Scientist: The target has a single histidine, set in a helix beside a pair of lysines and a flanking loop. The protein is the general stress protein CsbD from the Bacteroidota/Chlorobiota group, or possibly one domain of it.

Its sequence is: METTKKQKELFTIIGNWDLQAKQLKEKYSSLTDEDVKFESGKENELIKRLETRLNKKRDEVIHILKKSRVEKV

The starting design is a 94-residue minibinder: SLAMMRNIVSVIEDYLEEALSIVDPGSISYRELKAILNEFKREGVGISIKDAKKVYARLKKIGRRVKNNKDAATKVDYARDNVEDLILAKKAAQ

Predicted complex (target, then binder):
Amino acid sequence: METTKKQKELFTIIGNWDLQAKQLKEKYSSLTDEDVKFESGKENELIKRLETRLNKKRDEVIHILKKSRVEKV
Amino acid sequence: SLAMMRNIVSVIEDYLEEALSIVDPGSISYRELKAILNEFKREGVGISIKDAKKVYARLKKIGRRVKNNKDAATKVDYARDNVEDLILAKKAAQ
């Protein structure tokens, strides 16, 4: 029986990551520039780092990231 | 990409199924969530941007209605975030 829910949901950078990272640091003052550094293709590493720094689960971090996006519907 | 949009739809369906497992089956919210789930099962990635925006608004309303059930409200909120992702992905593909 597979449980792939944690691995299934992805976060992909859409738009300006530099602006989104600035907004994250403003909201979560404990985050440093190093904490929000990101390379394309390394989204899971960013997510895992934020799990640790914010003491939150993967789904919580993914949805923090999705809600902080500059581009909205 | 088509693969990305298929993944997003699958994630939406998973969160909707989780919400349906928590919300009272006799409630209006259950019927509305089930209708949305069935819409995605029929349309898949073929759902129009217009219809996806309507789904976004419906999930926002349902989330407010179930706000006192924190677990259900969270799953509805996460489904809504992924509907936004789907809309953004469809716009990028235009």

How do they meet?

Colleague: Every structure and outcome here is computed, not measured. The binder's helix 1 follows the target's N-terminal loop. Its helix 4 crosses the target's His63, Lys66 and Lys67 and reaches the tail ending at Val73.

Scientist: Would V11L, in helix 1, change how the starting design binds?

Colleague: Yes, predicted binding is far weaker. The binder's Val11 rests against the target's Lys8 and Glu9, whereas the leucine variant has no reliable placement. The longer side chain may not fit so near the loop. Valine stays.

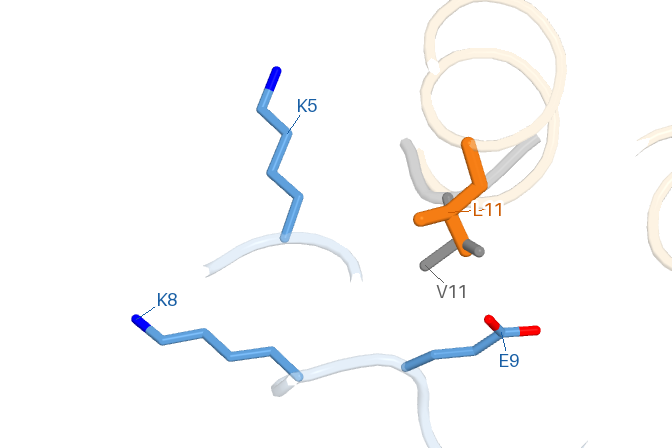
V11L near the target's Lys5, Lys8 and Glu9, with the old side chain gray, the new one orange and target residues blue. Here and below, any dashes link polar atoms that lie close in one sampled model; the discussion ignores those that don't recur across predictions.

Scientist: Should I prioritize E13I in helix 1 with Y78I in helix 4?

Colleague: No, predicted binding falls sharply, and no dependable complex emerges. The binder's Glu13 has no lasting contact, but its Tyr78 lies against the target's Asp59 and His63. Losing that broad ring is the likelier cause, though this trial cannot separate the mutations.

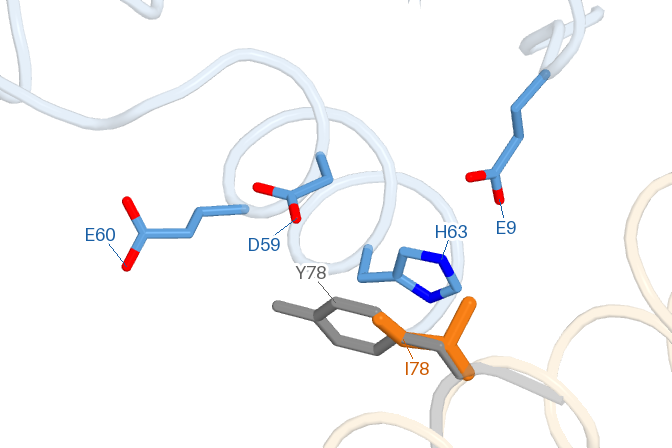
Y78I laid onto the earlier pose, near the target's Glu9, Asp59, Glu60 and His63.

Scientist: With K53R, K54E and K61R in helix 3, would the binder hold more firmly?

Colleague: No, about as firmly in the prediction. None of these positions steadily touches the target before or after, which probably explains why even a charge reversal passes unnoticed. The lysines stay.

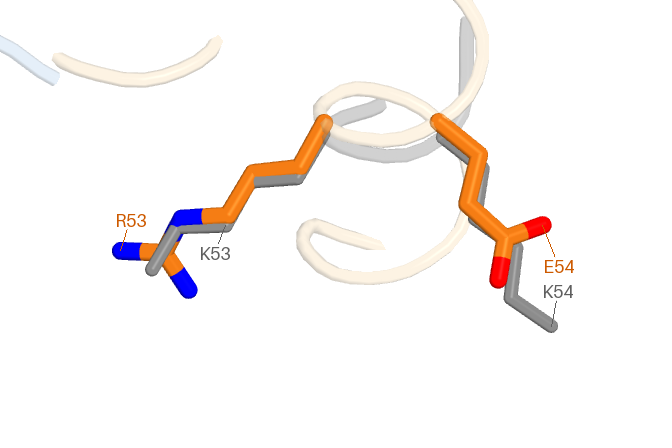
K53R and K54E, with no target residue close enough to draw.

Scientist: Would R80A with K91R, both in helix 4, be preferred over the running best?

Colleague: Yes, the pair is predicted to bind better and is kept. Ala80 removes a positive charge beside the target's Lys67, while Arg91 grazes the target's Lys72 and Val73, where lysine made no steady contact. Either could help, although the binder's Lys60 now brings its own positive charge near Lys67.

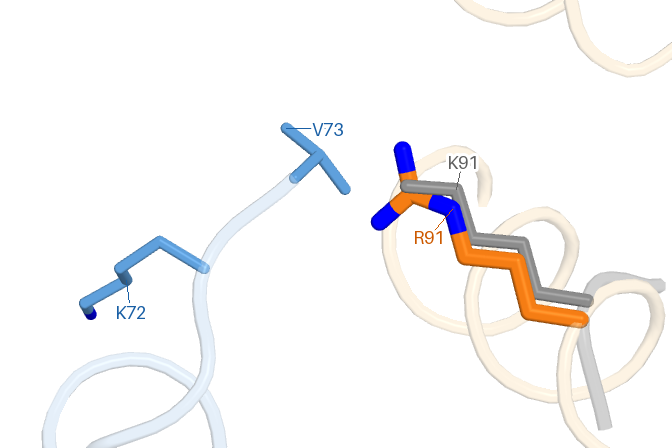
K91R beside the target's Lys72 and Val73.

Scientist: Following E84V in helix 4, how does the binder compare?

Colleague: It is predicted to bind better and becomes the running best. The binder's Glu84 both touches the target's Val73 and hydrogen-bonds to its backbone. Valine keeps only the packing, so a nonpolar neighbor seems worth more here than that bond. The binder's Lys60 also leaves the vicinity of Lys67.

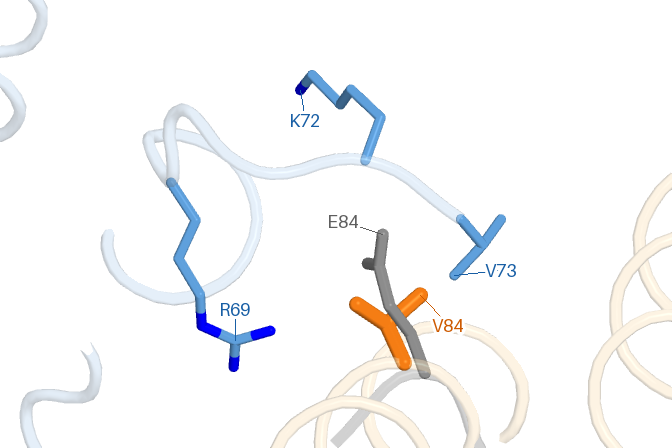
E84V near the target's Arg69, Lys72 and Val73.

Scientist: Can A89F, further along helix 4, out-bind the running best?

Colleague: Yes, in the prediction, and it carries forward. Alanine makes no steady contact, while the phenyl ring reaches the target's Thr12 and Ile14, plausibly burying nonpolar surface. Helix 1 also trades several contacts with the target's Lys8 for packing against Gln7 and Leu10.

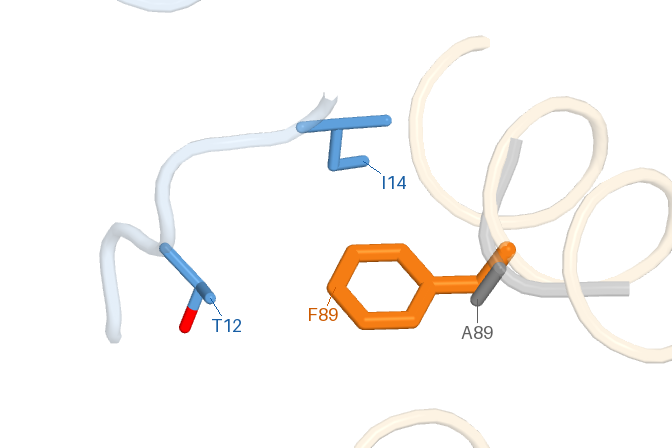
A89F beside the target's Thr12 and Ile14.

Scientist: Would E18D in helix 1 make any difference?

Colleague: Essentially none to predicted binding, so it is set aside. Either acid forms a salt bridge with the target's Lys6, suggesting that length matters little here. The binder's Met4 loses touch with the target's Thr12 at no evident cost.

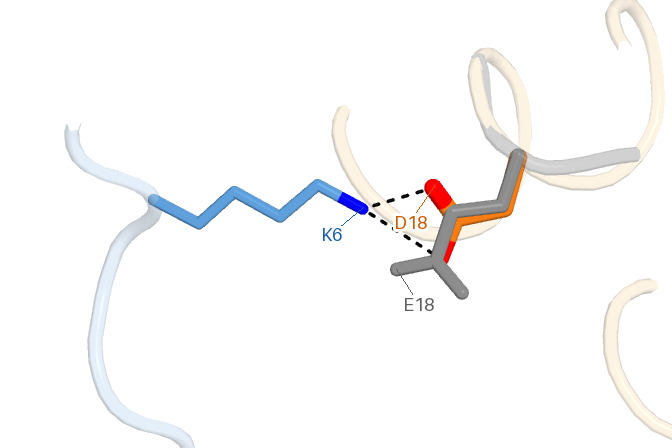
E18D beside the target's Lys6.

Scientist: Should I prioritize N7L and V11A in helix 1, combined with Y78N in helix 4?

Colleague: No, predicted binding drops steeply, with no trustworthy pose. The binder's Asn7 hydrogen-bonds to the backbone of the target's Lys8 and touches Leu10, Val11 meets the target's Glu9, and Tyr78 covers its Asp59 and His63. Leucine cannot make that bond, and the other replacements are smaller, so any could be responsible.

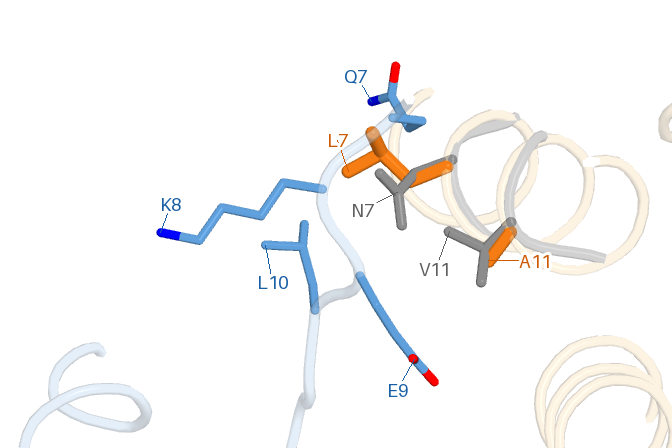
N7L and V11A laid onto the earlier pose, near the target's Gln7, Lys8, Glu9 and Leu10.

Scientist: Would D85N, in helix 4, give a firmer hold?

Colleague: No, the predicted hold is far weaker. The binder's Asp85 forms salt bridges with the target's Lys66 and Arg69, while the asparagine variant finds no convincing position. The shapes are nearly identical, which points to the negative charge as the thing needed.

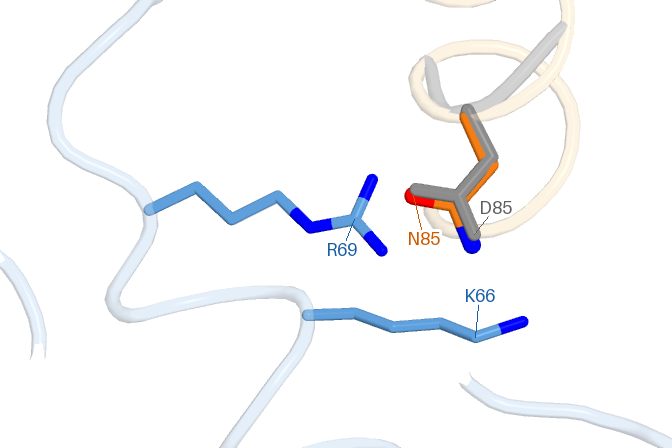
D85N laid onto the earlier pose, near the target's Lys66 and Arg69.

Scientist: Would N7V alone be preferred?

Colleague: No, the running best is predicted to bind far better, and the variant's placement is uncertain. Like leucine, valine lacks the amide that hydrogen-bonds to the backbone of the target's Lys8. Nonpolar bulk apparently cannot replace it.

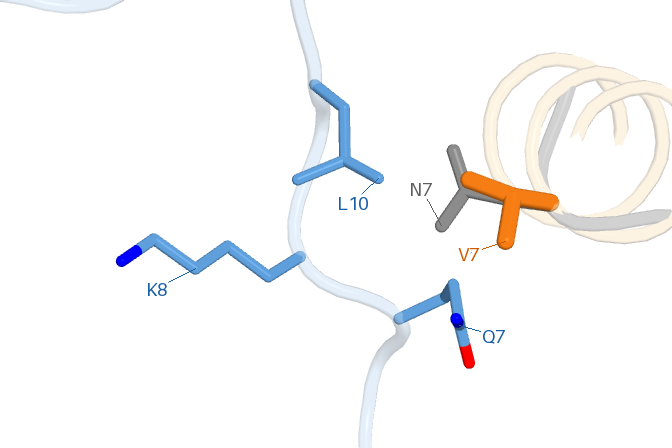
N7V laid onto the earlier pose, near the target's Gln7, Lys8 and Leu10.

Scientist: After S10N and E18D in helix 1, plus A92M in helix 4, how does it compare?

Colleague: Predicted binding improves, and all three carry forward. Asn10 adds a hydrogen bond to the target's Gln7, which serine only touches. Met92 reaches the target's Ile14, which alanine does not, and Asp18 retains the bridge to Lys6. Since E18D alone is neutral, the other two probably account for the gain, in unknown shares.

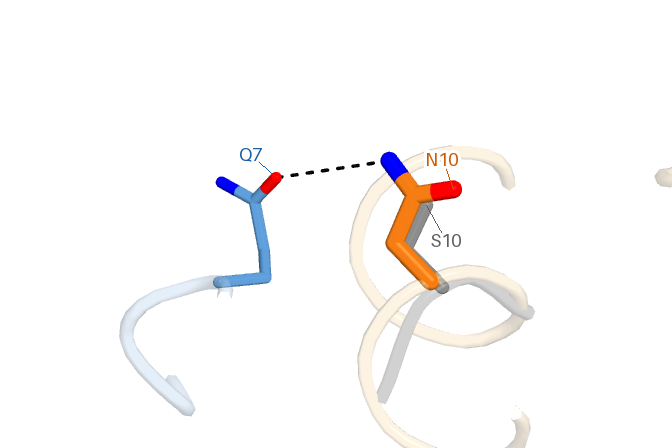
S10N beside the target's Gln7.

Scientist: Can V11R in helix 1, with D81Y and R91W in helix 4, out-bind the running best?

Colleague: No, it falls far short in the prediction and has no reliable pose. The binder's Val11 fits against the target's Gln7 and Glu9, and Arg91 against Val73. Its Asp81 hydrogen-bonds to the target's His63 and pairs with Lys67. Crowding or the lost acid could each explain the result.

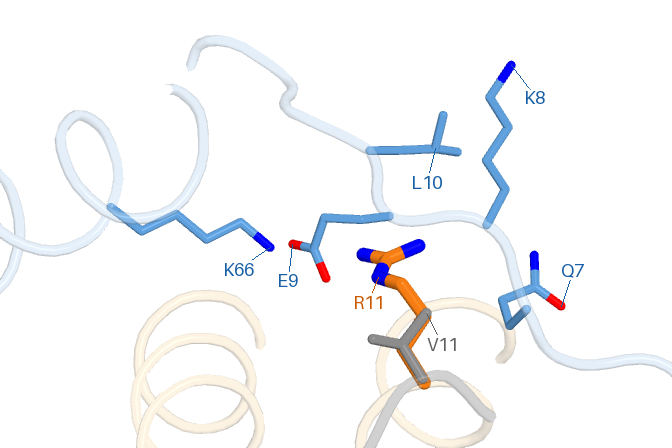
V11R near the target's Gln7, Lys8, Glu9, Leu10 and Lys66.

Scientist: Would D85T change anything?

Colleague: Yes, predicted binding is much weaker. Threonine only brushes the target's Thr12 and Arg69, both salt bridges vanish, and packing against the target's Leu10, Ile14 and Val73 thins. As with asparagine, a neutral polar group seems insufficient.

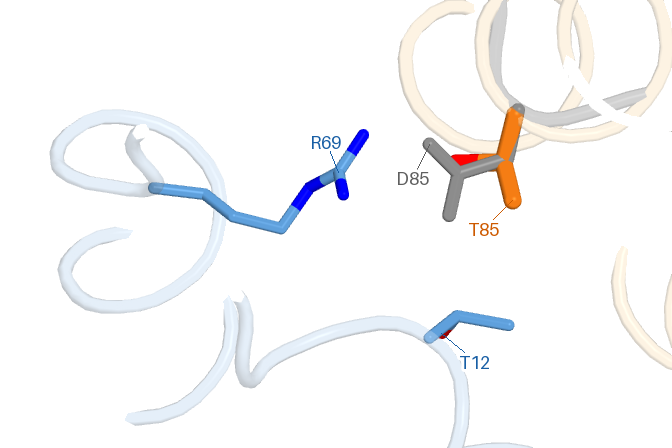
D85T near the target's Thr12 and Arg69, with the old binder laid onto the new pose.

Scientist: Should I prioritize D81E with N82D, neighbors in helix 4?

Colleague: No, predicted binding falls a long way. The binder sits differently: Glu81 keeps only the bridge to the target's Lys67, while Asp82 takes up His63 and Lys67 in place of asparagine's hydrogen bonds to Glu9 and Lys66. An acid might be repelled by Glu9, but neither mutation is tested alone.

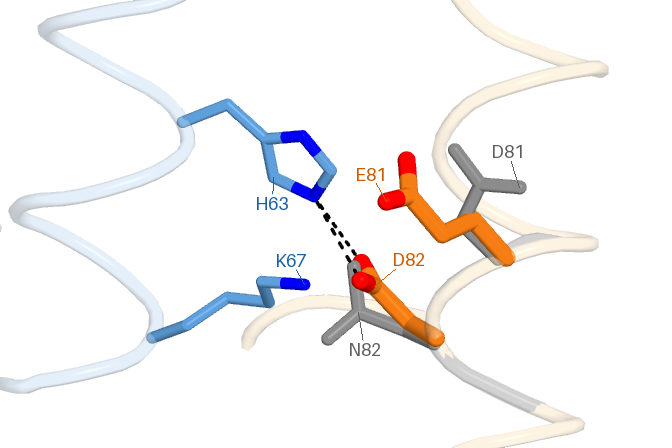
N82D and D81E near the target's His63 and Lys67, with the old binder laid onto the new pose.

Scientist: Would going back with F89A give a firmer hold?

Colleague: No, a weaker one is predicted. Alanine gives up the ring's packing on the target's Thr12 and Ile14, and contacts with its Gln7, Leu10 and Val73 also slip. The ring appears useful even with the binder's Met92 nearby, so it stays.

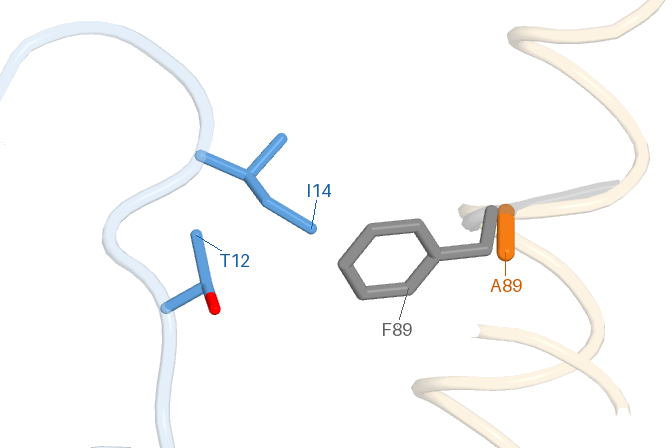
F89A beside the target's Thr12 and Ile14.

Scientist: Would R91T be preferred?

Colleague: No, the running best has the better predicted binding. The binder's Arg91 lies against the target's Val73, which threonine seems too short to reach. The binder's Asn10 also loses its hydrogen bond to Gln7.

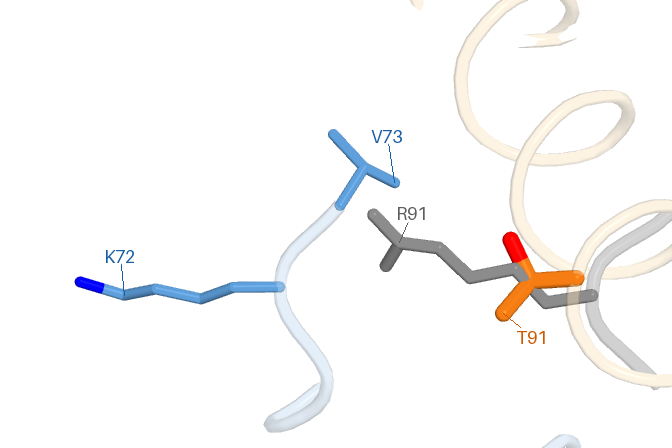
R91T near the target's Lys72 and Val73.

Scientist: Following I12A and D14N in helix 1, how does the binder compare?

Colleague: It is predicted to bind better, and both are kept. Position 12 has no steady target contact either way. Asn14 still touches the target's Lys6 but drops aspartate's hydrogen bond to the Gln7 backbone, so direct contacts don't explain the gain. A small shift might: the binder's Asn7 gains a bond to the target's Leu10 backbone, Tyr15 bonds to His63, and Met4 regains Thr12, though two other contacts go.

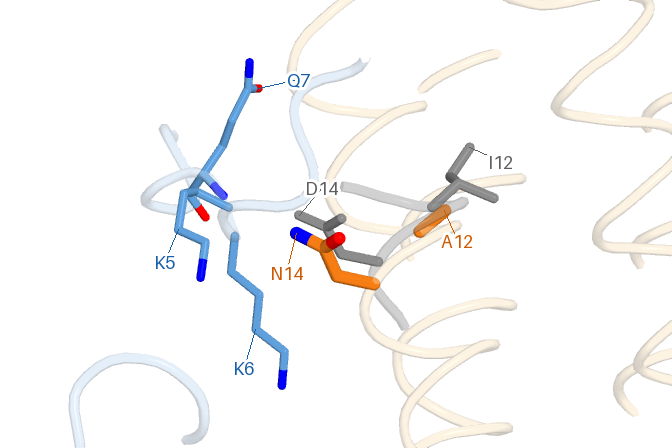
D14N and I12A near the target's Lys5, Lys6 and Gln7.

Scientist: Which design comes out best overall?

Colleague: That last one, with a confidently modelled interface and far better predicted binding than the start.

Its sequence is: SLAMMRNIVNVAENYLEDALSIVDPGSISYRELKAILNEFKREGVGISIKDAKKVYARLKKIGRRVKNNKDAATKVDYAADNVVDLILFKRMAQ

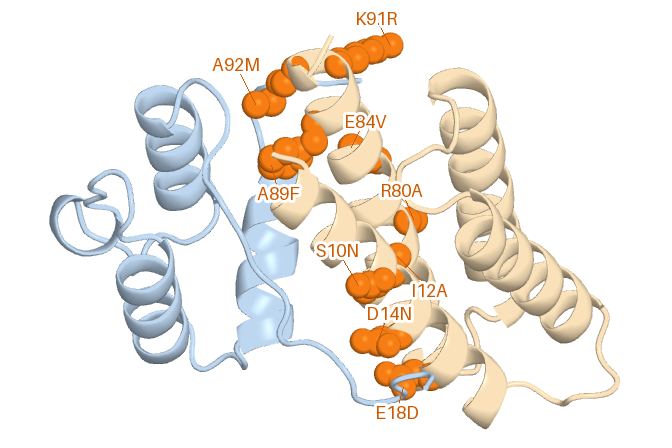
The whole final complex, with the target pale blue, the binder pale orange and side chains that differ from the start as orange spheres.

Scientist: So what does this target want from a binder?

Colleague: The predictions favor acids facing its basic helix and the adjoining loop: the binder's Asp85 for Lys66 and Arg69, with Asp77 and Asp81 near Lys67. Tyr78 covers His63, though it and Asp81 are only changed alongside other mutations. Along the target's N-terminal loop, they favor the binder's Asn7 for backbone hydrogen bonds, a compact Val11, and either acid at 18.

They also favor covering the target's nonpolar patches, with Val84 and the long Arg91 against Val73, Phe89 on Thr12 and Ile14, and possibly Met92 on Ile14. They disfavor neutralizing position 85, making 7 nonpolar, enlarging 11, shortening 89 or 91, and changing 81 and 82 to glutamate and aspartate together.